# A nanobody against a DUF2087 domain-containing protein from Halococcus

Target sequence: MPVSGQDWEEDGMKRNSIVGKISRFLENDHPKAHSISDIMVEFKEKNSDFPDREYIAVRVELLLNSGDIEARYLEDEDRFYYRSAED

Starting nanobody (both chains numbered sequentially): QVQLQESGGGLVQPGGSLRLSCAASGRIFSTYISSWFRQAPGKEREFVATAFWSGGITFYADSVQGRFTVSRDNAKNTVYLQMNSLKPEDTAVYYCAIGPLSSVTFREAYWGQGTQVTVSS

This is the structural model for those sequences.
């Protein structure tokens, strides 16, 4: 079945990559913030093809650089948490 | 194993500037983040600044935002903290910490020995 040009471009940019899946997860769960470990748990529960922690961390940094997500250091957790910047 | 050595601390007048360096030796992964913390006598350690992977993404504590700049030179395995407009409340031992982005509770990070910064007239 043909798809619209808009569907093609949106899916090609977001849905076909790990970075896109991370971005969508954080958008859908906004305003909750997540550590890298939380993101890994989400991927484990929904995907048998589990990327390692370093792979996830690189993609999170890419999303930070693009401005799609934001980060905050949480003193009580002694780590960074991430959420969508679309607040 | 990673070893860290801070330098550049000292005594400075209010309004002055200092540049701290943290030289790292050993294996450093590209996903490690480089952070500065500080601790004044009798107080808990507090977060100061972090530089992410390429050094282009940085985060600062509210108390230092606009006055401090963290950067990193991956070719030299060195992290810098430029401190401007220094205030007496910036007086502390400054520590460099380097560790993985994903699982850094900073107890798991590599830490330097610290360098004293004293801001007084």
């Amino acid at each position: 079945m043909p798809v619209s040009g808009q569907d093609w471009e949106e899916d090609g940019m977001k849905r076909n990559s790990i970075v896109g899946k991370i971005s969508r997860f954080l958008e859908n769960d906004h305003p909750k913030a997540h550590s890298i470990s939380d993101i890994m748990v989400e991927f484990k529960e929904k995907n048998s093809d589990f990327p390692d922690r370093e792979y996830i961390a690189v993609r999170v940094e890419l999303l930070l650089n693009s401005g799609d997500i934001e980060a905050r250091y949480l003193e009580d957790e002694d780590r960074f948490y991430y959420r969508s910047a679309e607040d | 194993q990673v070893q860290l050595q801070e330098s550049g601390g000292g005594l400075v007048q209010p309004g002055g500037s200092l540049r701290l360096s943290c030289a790292a030796s050993g294996r450093i992964f590209s996903t490690y983040i480089s952070s500065w913390f500080r601790q004044a006598p009798g107080k808990e350690r507090e977060f100061v600044a972090t530089a992410f992977w390429s050094g282009g993404i940085t985060f600062y504590a509210d108390s230092v935002q606009g006055r401090f700049t963290v950067s990193r030179d991956n070719a030299k395995n060195t992290v810098y903290l430029q401190m401007n407009s220094l205030k007496p409340e910036d007086t502390a031992v400054y520590y460099c910490a380097i560790g993985p982005l994903s699982s850094v509770t900073f107890r798991e990070a590599y830490w330097g020995q610290g360098t004293q910064v004293t801001v007084s007239s």

All structures and outcomes here were computed rather than measured, with each predicted complex judged at its binding interface.

## CDR2 and CDR3 against the target's helices

The first design changed the nanobody's F to I at position 52, I to M at 57 and F to S at 106. It scored below the starting sequence, which remained the template, the best design so far and the basis for further changes. No reliable pose emerged. In CDR2, F52 had rested against target E61, L64 and F80, and I57 against L64 and N65, while F106 in CDR3 had lain on target Y73 and D78. Removing both rings may have cost too much packing.

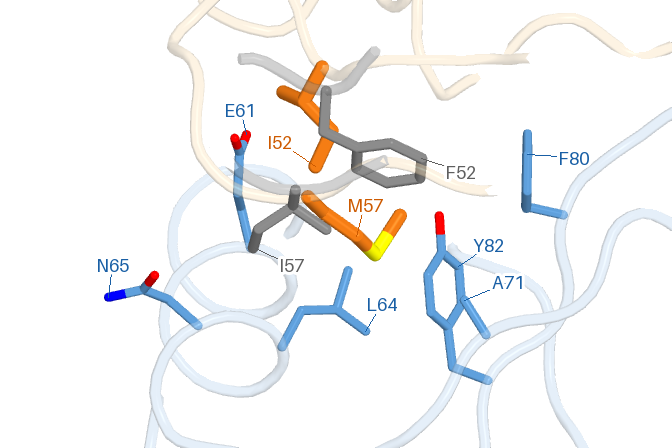
I to M at 57 and F to I at 52, overlaid on the earlier pose, with old side chains gray, new ones orange and target residues, including E61, L64 and F80, blue. Only one of the repeated predictions is pictured each time, with dashes for its possible hydrogen bonds; only those that persist from model to model count as bonds in the text.

Next came I to V at position 57, L to V at 101 and V to E at 104. This design ranked far higher and became the template. Where V104 had only grazed the target, E104 formed salt bridges with target R53 and R79 and hydrogen bonds to S37 and the backbone of I36 and S37. The nanobody's V57 retained its packing and added contact with target E61, including a backbone hydrogen bond. Position 101 shifted from target A57 to R53 and E54. An acid between arginines seemed the likeliest source of the gain, though it was not tested alone.

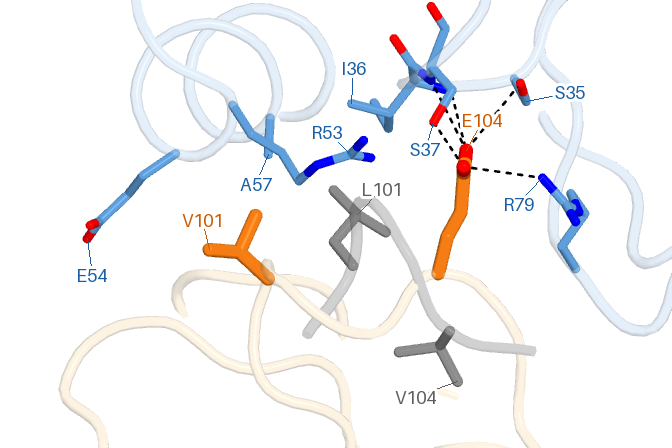
V to E at 104 and L to V at 101, with target S37, R53, E54 and R79.

Changing S to R at position 54 and G to A at 56 was predicted to be beneficial, and both were carried forward. The serine had hydrogen-bonded to target E61. The arginine kept the backbone bond, lay across target V58 and reached target E54 for a salt bridge. Nanobody G55 and A56 also gained backbone hydrogen bonds to E61. A positive side chain and a cluster of backbone bonds plausibly suited this acidic stretch of helix.

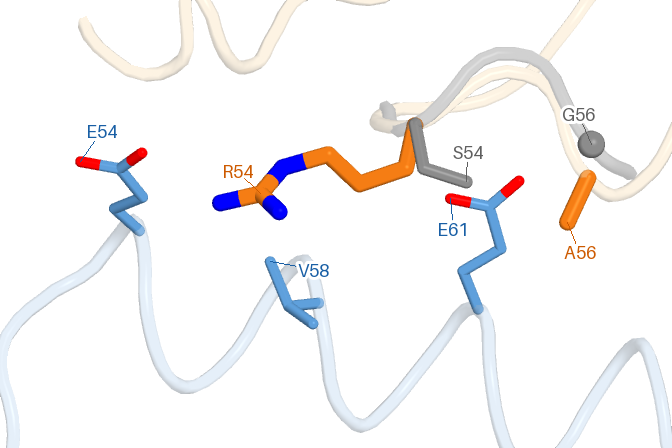
S to R at 54 and G to A at 56, with target E54, V58 and E61.

## Between the helix and the sheet

A design with F to W at both positions 52 and 59 scored far below the template and could not be placed with confidence. Nanobody F52 had sat between helix residues E61 and L64 and strand residues F80 and Y82 of the target, with F59 on target A71 and F80. The larger rings may not have fitted.

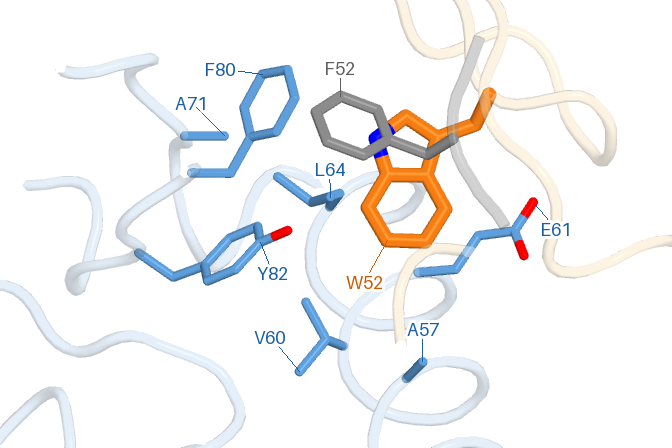
F to W at 52, with target E61, L64, F80 and Y82.

S to L at position 30, T to S at 31 and F to P at 52 were together predicted to be strongly deleterious, again without a dependable pose. In CDR1, S30 had been marginal, but T31 had packed and hydrogen-bonded against target E54. Proline removed the ring at 52 and could also have distorted CDR2.

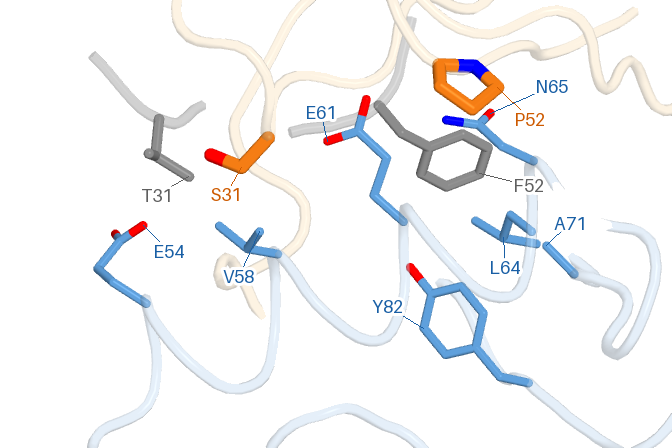
F to P at 52 and T to S at 31, with target E54, E61, L64 and Y82.

The following design combined T to A at position 50, F to I at 52 and A to N at 56, and ranked much lower. Its binding mode was uncertain. Nanobody T50 and F52 had both touched target F80, so shrinking them may have left that ring poorly covered. Asparagine also added bulk where A56 had lain against target E61.

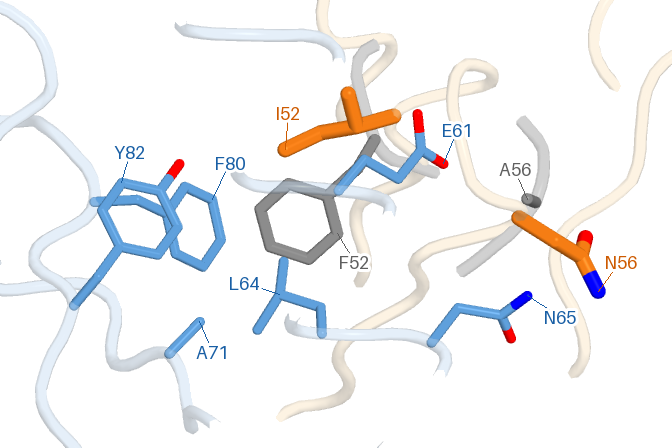
F to I at 52 and A to N at 56, overlaid on the earlier pose, with target E61, L64, N65 and F80.

## The loops and the target's charged residues

With G to M at position 55 and E to Q at 104, the design fell far below the template. No trustworthy pose was found. Glutamine could not replace the salt bridges to target R53 and R79, but the starting nanobody had docked with an uncharged valine there. Losing G55, whose backbone bonded to target E61, may therefore also have mattered, since glycine permits turns that other residues resist.

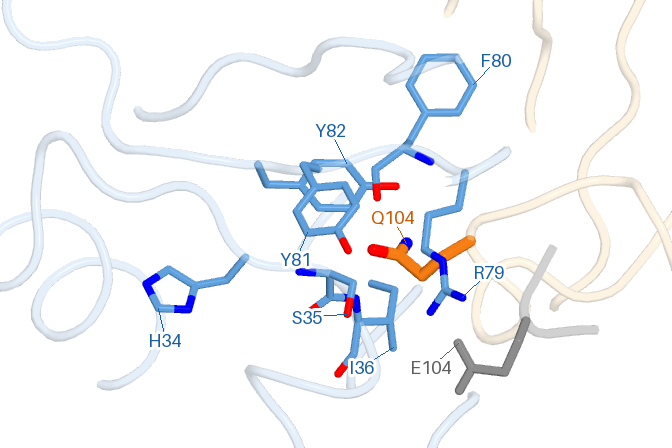
E to Q at 104, overlaid on the earlier pose, with target S35, I36 and R79.

I to L at position 33 and G to L at 99 produced a design that ranked higher and took over as the template. Nanobody L33 touched target F80 just as isoleucine had, and position 99 made no consistent target contact before or after. The contacts did not explain the gain.

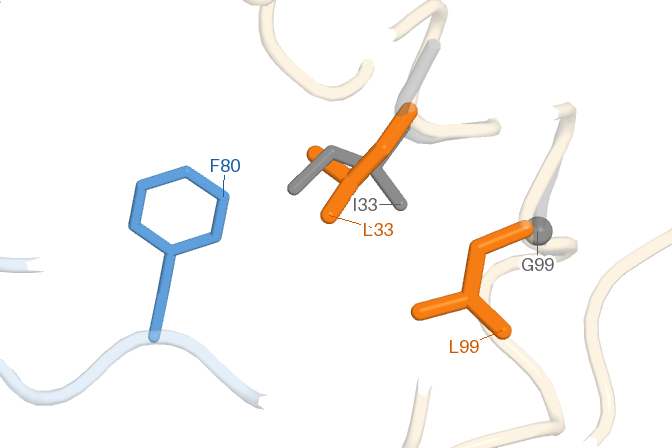
I to L at 33 and G to L at 99, with target F80.

E to D at position 104 with T to Q at 105 was predicted to be neutral, so the template stayed. Aspartate kept the hydrogen bonds to target S35 and S37 and formed salt bridges with both R53 and R79, suggesting that either acid could serve. Nanobody Q105 stayed against target R79 but traded packing on D78 for a hydrogen bond to the E77 backbone.

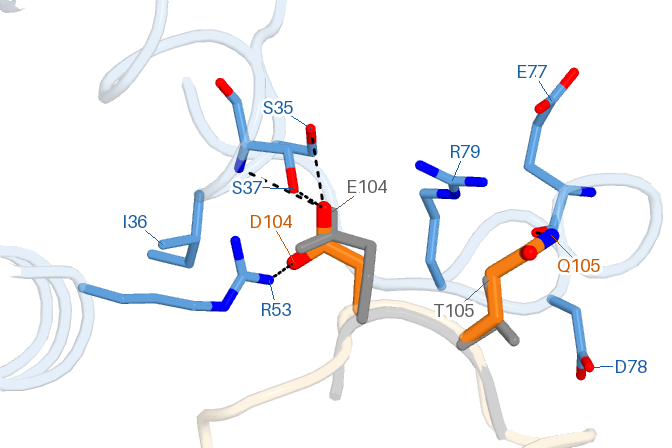
E to D at 104 and T to Q at 105, with target S35, S37, R53, E77 and R79.

A design carrying A to V at position 56 and S to L at 102 scored level with the template and was not kept. Valine preserved the backbone bond to target E61, while its packing moved from E61 to N65. Position 102 only brushed target R53 with either residue, so the leucine apparently found little to bury.

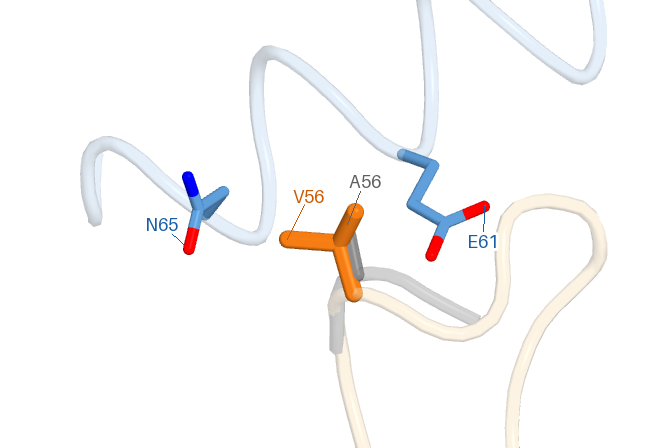
A to V at 56, with target E61 and N65.

## CDR2 along the helix

F to L at position 52 and W to Y at 53 ranked far lower. The nanobody's Y53 reproduced the tryptophan's packing on target A57 and its backbone bond to E61. L52, however, touched only E61, having lost target L64, F80 and Y82. This pointed to the phenylalanine's reach from helix to sheet as the important loss.

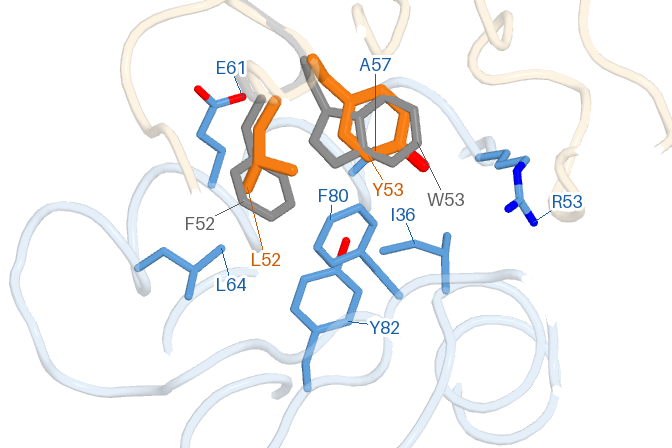
F to L at 52 and W to Y at 53, with target A57, E61, L64, F80 and Y82.

Changing A to K at position 56, V to Y at 57 and V to D at 101 was predicted to be highly deleterious, and left the pose unresolved. The small nanobody residues at 56 and 57 had fitted against the target helix around E61, where much larger ones may have crowded it. Aspartate at 101 would have put a negative charge near target E54, which the valine had contacted.

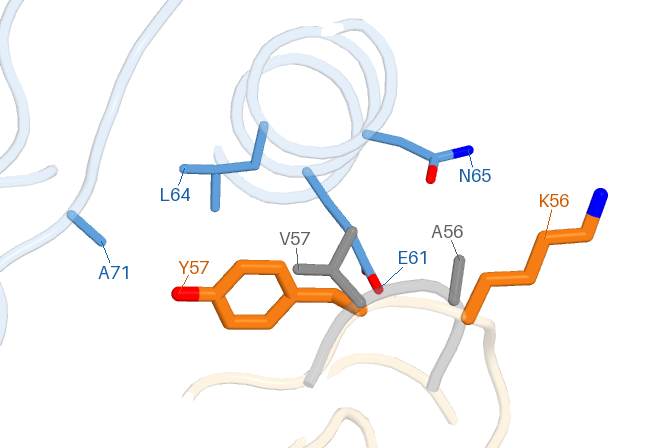
V to Y at 57 and A to K at 56, overlaid on the earlier pose, with target E61, L64 and N65.

## The sheet and the edges of the interface

T to V at position 105 and F to Y at 106 ranked alongside the template, which was retained. Valine, similar in shape to threonine, packed against the same target D78 and R79. Tyrosine kept the ring contacts with target Y73 and F80 and the backbone pairing with D78. It made further contact with D78, while framework F47 lost its backbone bond to target E75.

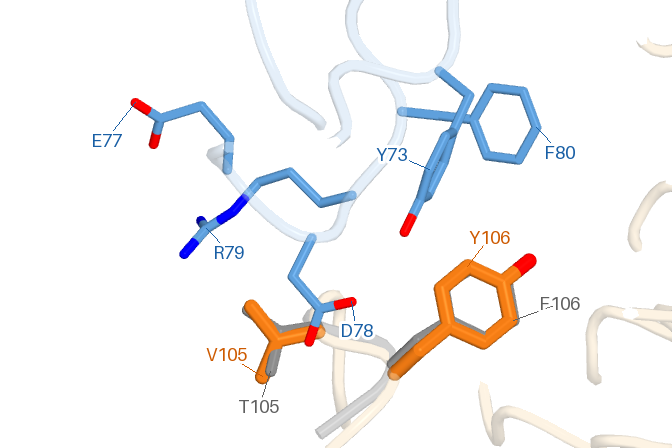
F to Y at 106 and T to V at 105, with target Y73, D78, R79 and F80.

The next design, with T to S at position 50, R to W at 54 and V to E at 57, scored far below the template. Serine still touched target F80. Tryptophan packed against target V58 and E61 but gave up the salt bridge to target E54. Glutamate kept the valine's contacts, yet brought an acid beside target E61 and the nonpolar L64. A poorer charge match was the probable cause.

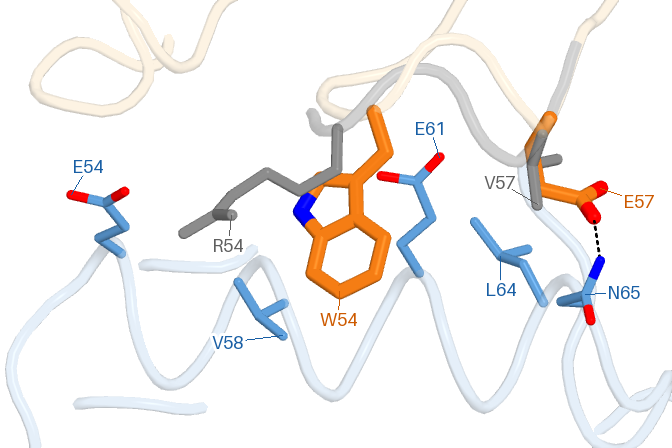
V to E at 57 and R to W at 54, with target E54, V58, E61 and L64.

S to T at position 30 and S to V at 103 were predicted to be neutral and were not carried forward. Before and after, these nanobody positions only skimmed target E54 and R53, respectively, and were probably too peripheral to matter much. Nanobody E104 lost its packing on target R79 without evident cost.

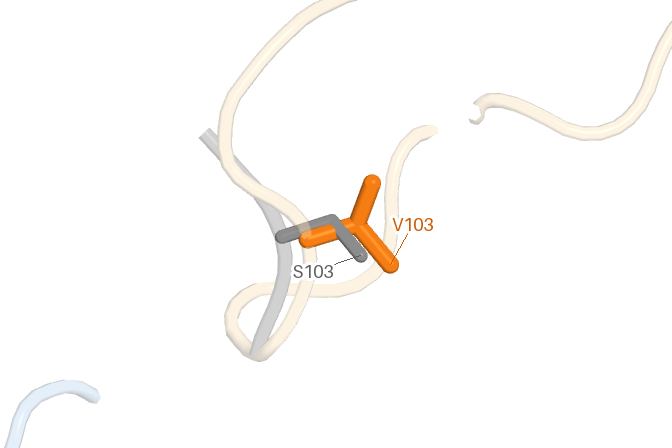
S to V at 103, with no target residue near enough to be drawn.

## Around target F80

L to E at position 33, T to K at 50 and F to Y at 52 gave a design that ranked much lower. Nanobody E33 and Y52 both lost contact with target F80, although the tyrosine gained a hydrogen bond to Y82 and K50 still reached F80. Framework E44 also came close to the like-charged target E75. Polar and charged groups were presumably poor replacements for the nonpolar cover over F80.

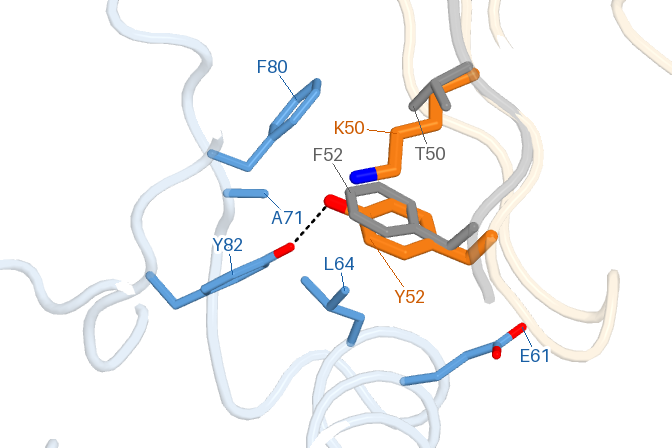
F to Y at 52 and T to K at 50, with target E61, L64, F80 and Y82.

T to V at position 50, R to N at 54 and F to V at 106 were predicted to be strongly deleterious. Nanobody V50 still met target F80, but V106 and F59 no longer did, although V106 kept target Y73 and the backbone pairing with D78. Asparagine retained the backbone bond to target E61 but reached neither E54 nor V58. Either the thinner packing or the missing salt bridge could have been responsible.

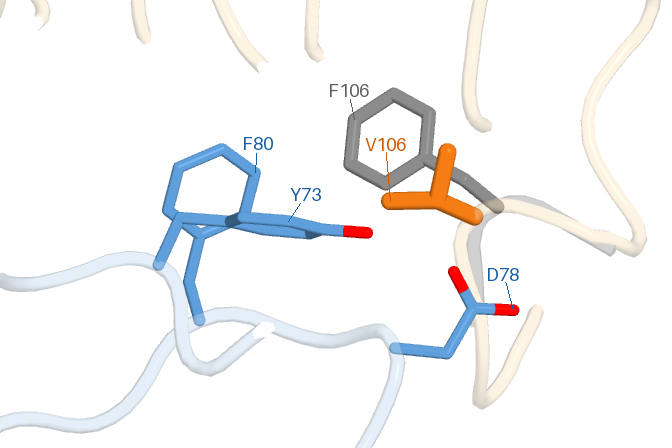
F to V at 106, with target Y73, D78 and F80.

## The whole interface

The best design was the template established by the changes at positions 33 and 99. It carried L33, R54, A56, V57, L99, V101 and E104, ranked far higher than the starting nanobody and had a confidently predicted interface.

Final sequence: QVQLQESGGGLVQPGGSLRLSCAASGRIFSTYLSSWFRQAPGKEREFVATAFWRGAVTFYADSVQGRFTVSRDNAKNTVYLQMNSLKPEDTAVYYCAILPVSSETFREAYWGQGTQVTVSS

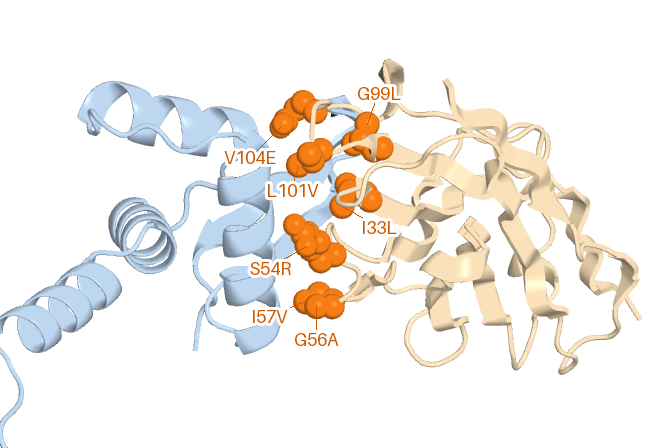
The final complex, with the target pale blue, the nanobody pale orange and side chains that differ from the start as orange spheres.

Because changes always came in groups, the preferences at single positions remained inferences. The predictions favored a largely nonpolar surface over target F80 and Y73, supplied by nanobody L33, F37, F47, T50, F59 and either F or Y at 106. They most consistently favored F52, spanning helix and sheet, since every design that replaced it ranked lower.

Around that core, they favored complementary charges: E or D at nanobody position 104 for target S35, S37, R53 and R79, and R at 54 for target E54. They also favored a compact CDR2, with G55, A or V at 56 and V57 offering backbone hydrogen bonds to target E61. Positions 30, 102, 103 and 105 tolerated modest changes. The predictions argued against bulky residues at 55 to 57, acids facing target E54 or E61, charges beside F80, and removing the rings that covered it.